# Side-chain swaps in a minibinder against profilin

Target, profilin: MSWQAYVDSSLVGSGHLDKAAIISAAGDSAWATTAGFTLKPEEMKHIADILDNASGAVDKAYAEGVYVGGVRYVLTKVEGRSLYARQGRNGLCVAKTKQAILVGHHGETHQAGNATQTVEALADYLIGVGY

Starting binder: SFAAELGQLQKEVVEAIGEGDAERLRRVLEEARDFARRLRREGEEDYVPAYHFLRHLAEKALRKLEQ

Computed backbone of the complex, before any changes:
Amino acid sequence: MSWQAYVDSSLVGSGHLDKAAIISAAGDSAWATTAGFTLKPEEMKHIADILDNASGAVDKAYAEGVYVGGVRYVLTKVEGRSLYARQGRNGLCVAKTKQAILVGHHGETHQAGNATQTVEALADYLIGVGY
Amino acid sequence: SFAAELGQLQKEVVEAIGEGDAERLRRVLEEARDFARRLRREGEEDYVPAYHFLRHLAEKALRKLEQ
Repeated sequence: MSWQAYVDSSLVGSGHLDKAAIISAAGDSAWATTAGFTLKPEEMKHIADILDNASGAVDKAYAEGVYVGGVRYVLTKVEGRSLYARQGRNGLCVAKTKQAILVGHHGETHQAGNATQTVEALADYLIGVGY
Repeated sequence: SFAAELGQLQKEVVEAIGEGDAERLRRVLEEARDFARRLRREGEEDYVPAYHFLRHLAEKALRKLEQ
């Protein structure tokens, strides 16, 4: 299984995201990422905690933001297995599967709805095939 | 690159879905199948799972369009 192929083609290659990463569901390991889009260990852990609804994690994220690559994004919604955040016209679409968390970033020229659909569709597919 | 080519095929699938163009979807699926055969011939099997995802998207959309 090549997680990098999902990042490069299915996520970024869609034309709706400019950067993406796939990390473990526990938030402790990066399995694949777009070059230059490096999530710090504490950023991955925080994302995992939000999606696990760990005590206080969602409240902290709304109050202080979500950091990715050292950049602060304003959390806009946590819904089911997904979270969404914005930094101006840039945005994050994050979705958890059984074993992975998909992190998609879109730039100012992208449509947030298309970016969301791209990430969610891959997440649904991965769940359906056992990941 | 293979990644770029596969991503372009996915973009074409998404465009055809938005247009409701089943004939275009079928053509892109044929192109994707030819591309997958090339991946296997050249030993680039790491991309095969991403091809399966692309095929899944297109086939799901075709079923909806042809109901």

All structures and binding outcomes here are computer predictions, not measurements.

## A3H and F53M

What is the expected binding outcome of A3H with F53M?

Prediction: Probably diminished binding. Binder F53, on helix 3, originally nestles among target S10, A121, L122 and Y125. The candidate docks differently: M53 meets target D59, Y62 and A63, while position 3, on helix 1, leaves target D8 and S9 to hydrogen-bond with R72. Losing the aromatic ring may release the original pose, though either swap could be responsible. The starting binder remains the working design.

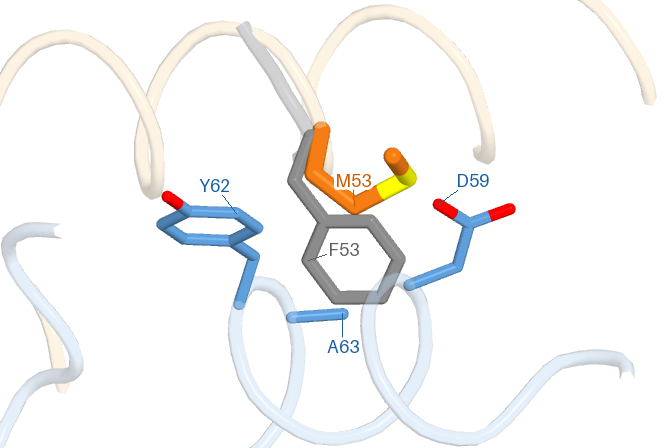
F53M near target D59, Y62 and A63, with the earlier binder overlaid on the candidate's pose (old side chain gray, new orange, target residues blue). Throughout, dashed lines are the polar contacts of just the one model drawn; the description keeps to bonds found in a majority of the models.

## K11H and A50W

Are K11H and A50W expected to increase affinity for profilin?

Prediction: No; a large decrease is expected. Binder K11 only grazes target S14, while A50, on helix 3, lies against target A5 and Y6. The candidate cannot be placed reliably. Tryptophan may be too bulky for alanine's space, but its effect is not isolated.

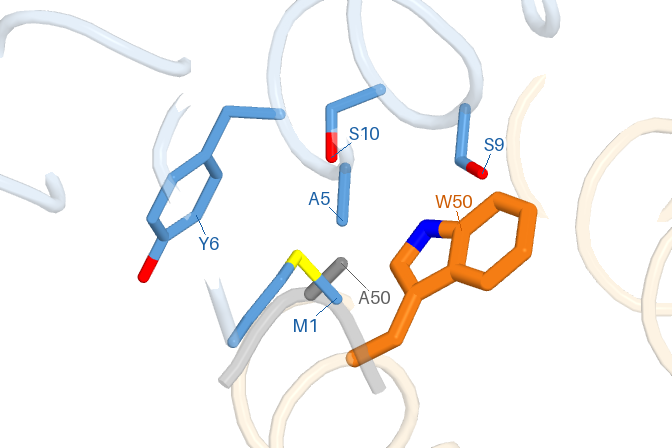
A50W with target M1, A5, Y6, S9 and S10.

## G18M

How should G18M rank against the working design in binding?

Prediction: Above it. Binder G18, on helix 1, has no lasting target contact, whereas methionine reaches H16 in a target loop. Its long, flexible side chain plausibly adds packing against the histidine ring. The gain comes even though binder Q10 loses its hydrogen bond to the backbone of target S10. G18M is carried forward.

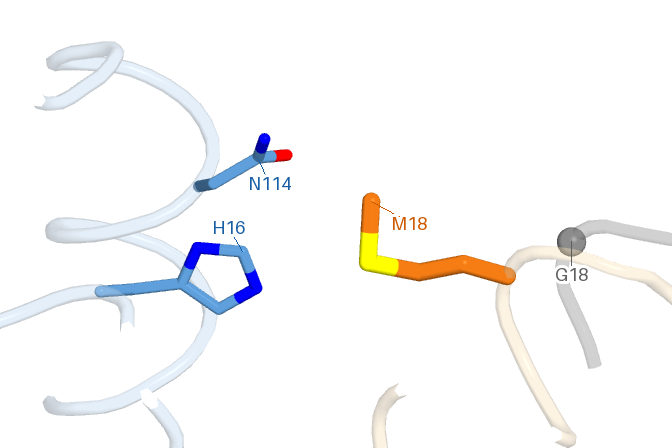
G18M with target H16 and N114.

## Q10H

What is Q10H expected to do to binding?

Prediction: Probably diminish it greatly. Binder Q10, on helix 1, rests against target S9, S10 and G13. Histidine contacts target S10 and S14 and hydrogen-bonds to the S10 backbone. A rigid ring may fit these small residues poorly, and the added bond evidently does not compensate.

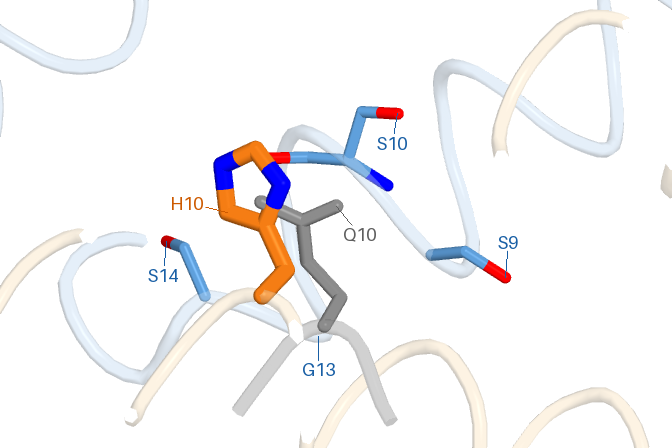
Q10H with target S9, S10, G13 and S14.

## P49M and A50W

Is pairing P49M with A50W expected to increase affinity?

Prediction: No; a steep drop is expected. Binder P49 and A50 together cover target M1, A5 and Y6, and the candidate has no dependable pose. Both candidates containing A50W fare badly, which suggests crowding at position 50 without proving it.

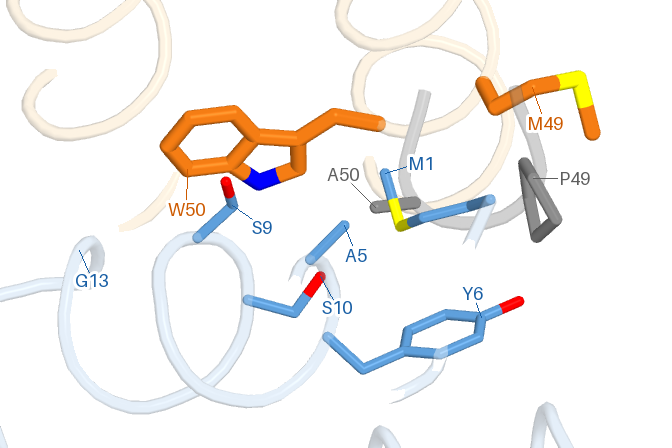
P49M and A50W with target residues including M1, A5 and Y6.

## F2Y and V14S

Where should the F2Y and V14S candidate rank in binding?

Prediction: About level with the working design. On helix 1, binder position 2 stays out of regular contact, and position 14 meets target S14 as either valine or serine. A small polar side chain seems acceptable against that serine. Neither swap is kept.

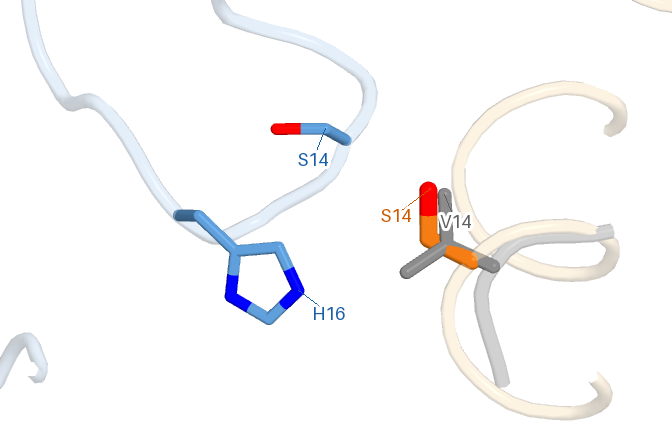
Binder V14S with target S14 and H16.

## Q10M

What binding outcome is expected from Q10M?

Prediction: Probably unchanged binding. Methionine trades glutamine's contacts with target S9 and G13 for S14, retaining S10. Histidine reaches the same residues yet fares much worse, so a flexible, unbranched shape may matter more here than polarity. The binder keeps Q10.

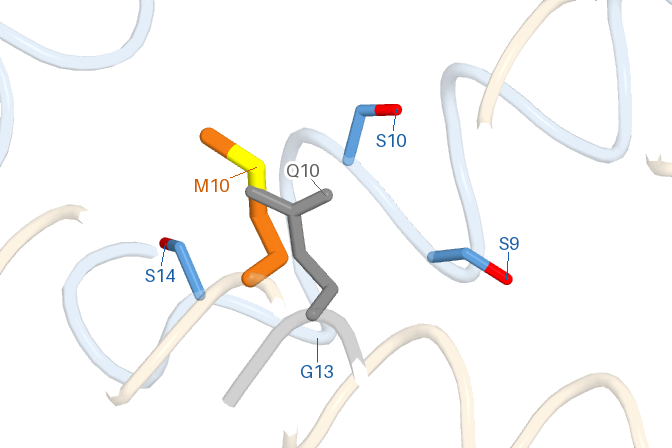
Q10M with target S9, S10, G13 and S14.

## L6D and H52V

Are L6D and H52V expected to raise affinity?

Prediction: No; a large decrease is expected. Binder L6, on helix 1, leans on target S9, while H52, on helix 3, just brushes target Y125. No trustworthy pose emerges after the swaps. Burying aspartate's charge in place of leucine could be costly, and valine could weaken helix 3.

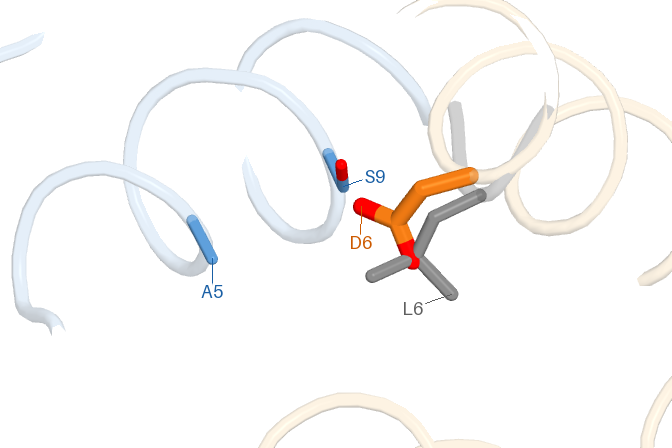
L6D near target A5 and S9, with the candidate overlaid on the earlier pose.

## A3H and M18L

How should A3H with M18L rank in binding?

Prediction: Far below the working design. Binder A3 skims target S9, while the new histidine hydrogen-bonds to target D8. At binder position 18, leucine only grazes target H16 and N114. Its shorter, branched chain may forfeit methionine's packing against H16, although A3H, present in an earlier setback too, may share the blame.

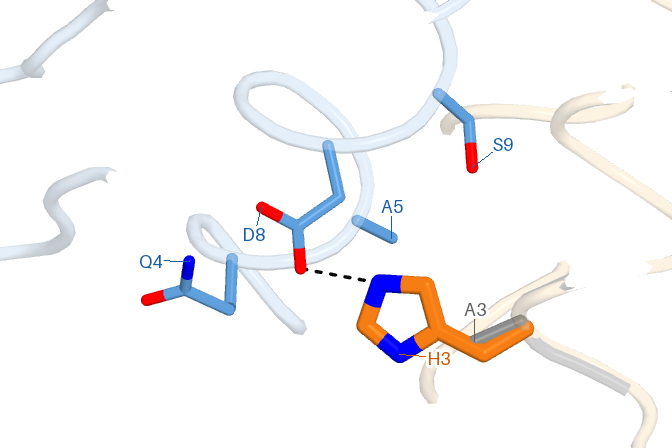
A3H with target Q4, A5, D8 and S9.

## Q10A and F53M

What is the expected binding outcome of Q10A with F53M?

Prediction: Probably much diminished binding. The candidate's placement is uncertain. Alanine presumably cannot span target S9, S10 and G13 as glutamine does, and methionine lacks the broad ring that binder F53 sets against target A121, L122 and Y125. Either loss could matter.

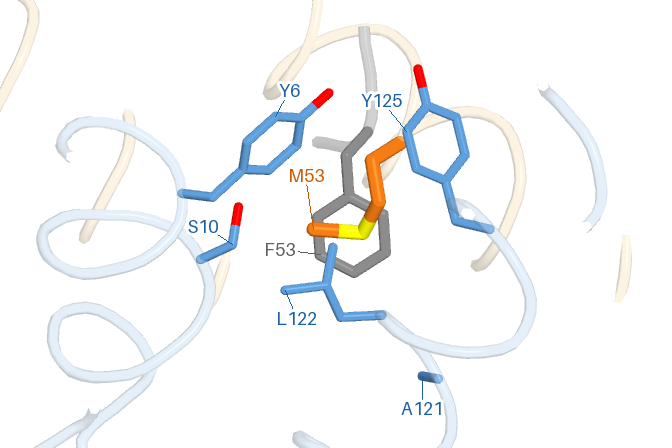
F53M with target Y6, S10, A121, L122 and Y125.

## A50L and F53I

Is combining A50L and F53I expected to increase affinity?

Prediction: No; a sharp decrease is expected. There is no reliable pose to show new contacts. Leucine may crowd target A5 and Y6, where alanine fits, while isoleucine, branched near the backbone, may fill the space beside target L122 and Y125 less well than phenylalanine.

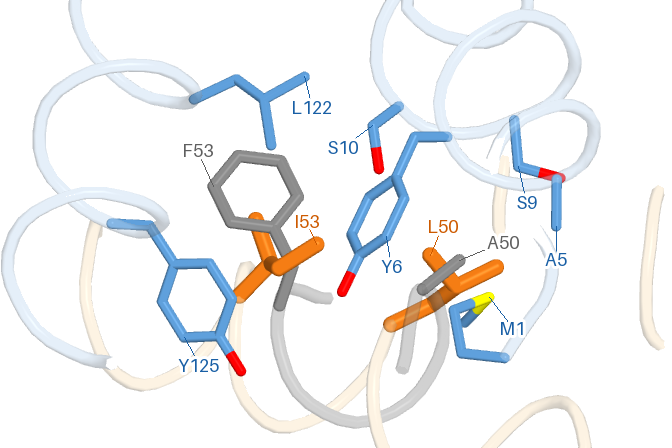
A50L and F53I with target residues including A5, Y6, L122 and Y125.

## P49Y

Where should P49Y rank in binding profilin?

Prediction: Far below the working design. Binder P49 tucks against target M1 and Y6, and this swap alone leaves the pose unresolved. Tyrosine may be too large for the spot, or proline may help shape the early part of helix 3.

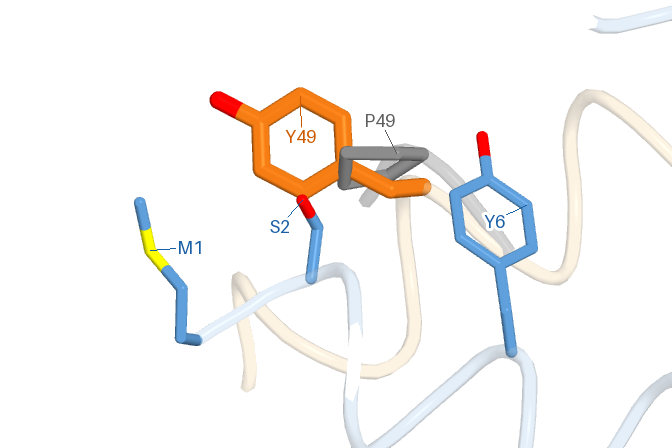
P49Y with target M1, S2 and Y6.

## F53L and L57F

What are F53L and L57F expected to do to binding?

Prediction: Probably diminish it greatly. Binder F53 occupies the patch around target L122 and Y125, and L57, one helical turn along, lightly touches target A121. The candidate finds no convincing pose, suggesting that a ring at 57 cannot stand in for one at 53.

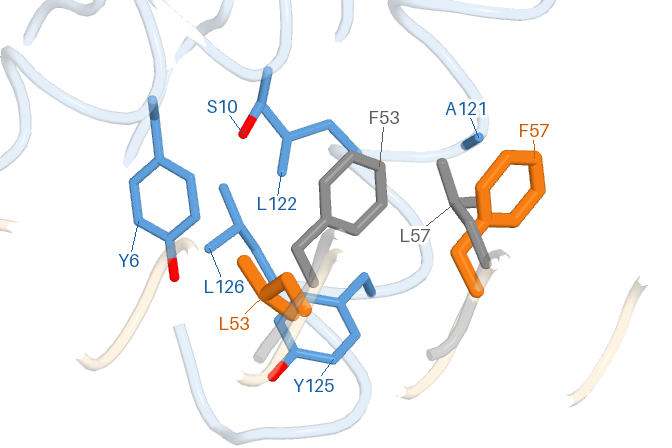
F53L and L57F near target A121, L122, Y125 and L126, with the candidate overlaid on the earlier pose.

## E12Q and E15D

Are E12Q and E15D expected to increase affinity?

Prediction: Yes, an increase is expected. Neither helix 1 position holds a target contact before or after, so contacts do not explain the gain. The swaps remove one negative charge and shorten another acidic side chain, which might act indirectly. Both join G18M in the working design.

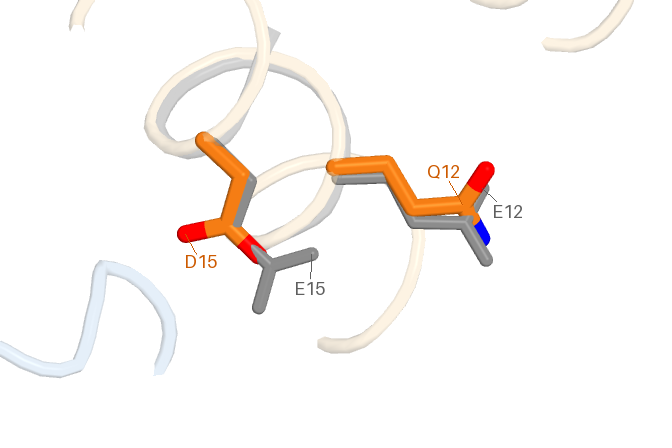
E12Q and E15D, with no target residue near enough to draw.

## M18T and P49L

How should M18T with P49L rank in binding?

Prediction: Far below the working design. Threonine, probably too short, loses methionine's contact with target H16, and leucine meets target S2 instead of proline's partners, M1 and Y6. Binder Q10 regains its hydrogen bond to the target S10 backbone but leaves S9 and G13. A backbone hydrogen bond between binder K11 and target G13 also disappears, suggesting that helix 1 shifts.

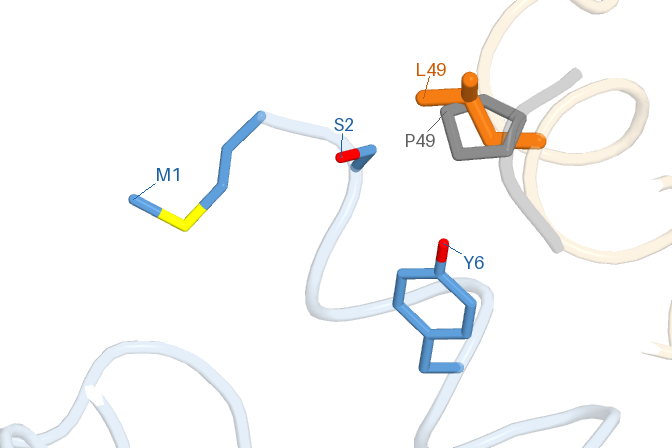
P49L with target M1, S2 and Y6.

## A3P and F35Y

What binding outcome is expected from A3P with F35Y?

Prediction: Probably much weaker binding. Binder A3 hardly reaches target S9, and F35, on helix 2, has no persistent target contact, yet the candidate cannot be docked with confidence. Contacts explain little here. Proline might disturb helix 1, or tyrosine's hydroxyl might upset the binder's own packing.

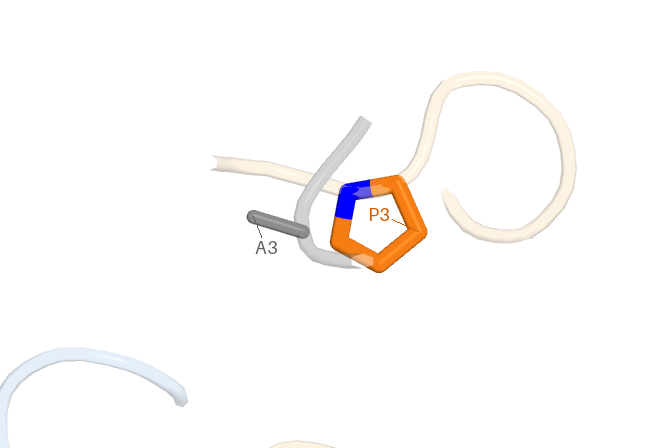
A3P, with no target residue near enough to draw.

## R24G and H52E

Are R24G and H52E expected to raise affinity?

Prediction: No; a decrease is expected. Binder position 24, on helix 2, remains off the interface, and position 52 still only brushes target Y125. The backbone hydrogen bond between binder K11 and target G13 is lost. Glycine may loosen the helix, or the more negative overall charge may be unfavorable.

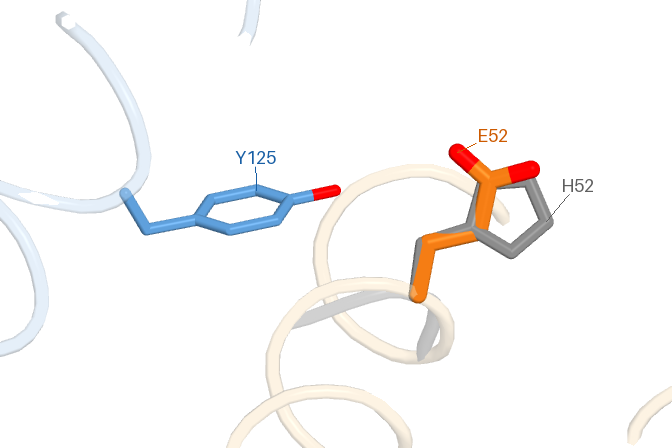
H52E with target Y125.

## K11R and L57Y

Where should K11R with L57Y rank in binding?

Prediction: Above the working design. Binder L57 has no consistent target contact at this stage, but tyrosine lies against target Q117 and A121 and hydrogen-bonds to Q117. Binder position 11 exchanges its backbone bond with target G13 for packing against G15, and binder V14 gains contact with target H16. Tyrosine's ring and hydroxyl seem suited to this partly polar surface, but neither swap can be credited alone. Both are kept.

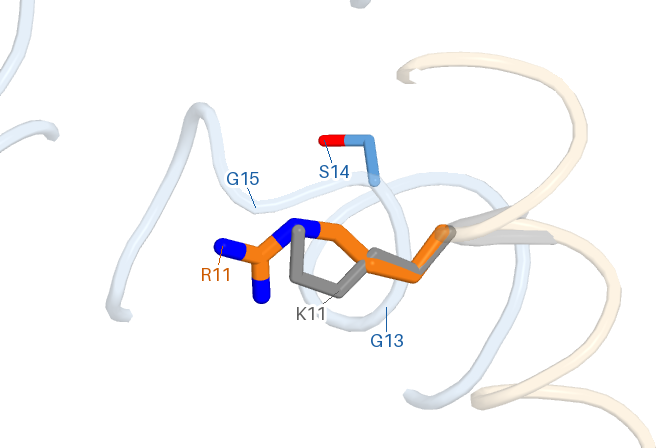
K11R with target G13, S14 and G15.

## G18M, E12Q, E15D, K11R and L57Y together

The best design overall carries these five swaps: SFAAELGQLQRQVVDAIMEGDAERLRRVLEEARDFARRLRREGEEDYVPAYHFLRHYAEKALRKLEQ

It is predicted to bind far better than the starting binder, and its interface is modelled with confidence.

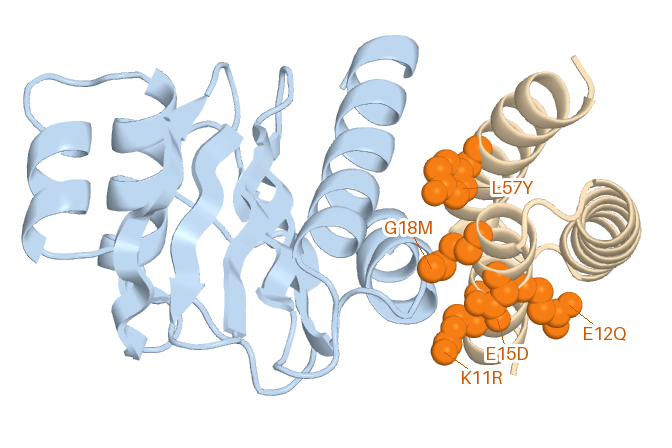
The final complex, with profilin pale blue, the binder pale orange and side chains that differ from the start as orange spheres.

The predictions favor a binder that meets profilin with helices 1 and 3. On helix 3, they favor compact P49 and A50 against target Y6, and aromatic F53 against target S10, A121, L122 and Y125. Binder H56 adds contact with target Y125, and Y57 offers a ring and a hydrogen bond to target Q117.

On helix 1, they favor nonpolar L6 against target S9, flexible glutamine or methionine at position 10, and a long methionine at 18 to reach target H16. Binder R11 and V14 cover target S14 through H16, while binder Q12 and D15 are favored as a pair without direct contact.

The predictions argue against histidine at binder position 10 and tyrosine at 49. Less directly, because the evidence comes from paired swaps, they discourage enlarging A50, replacing F53, shortening M18, putting aspartate at 6, or placing histidine or proline at 3. An added hydrogen bond does not by itself ensure better predicted binding, and keeping the surrounding packing appears to matter more.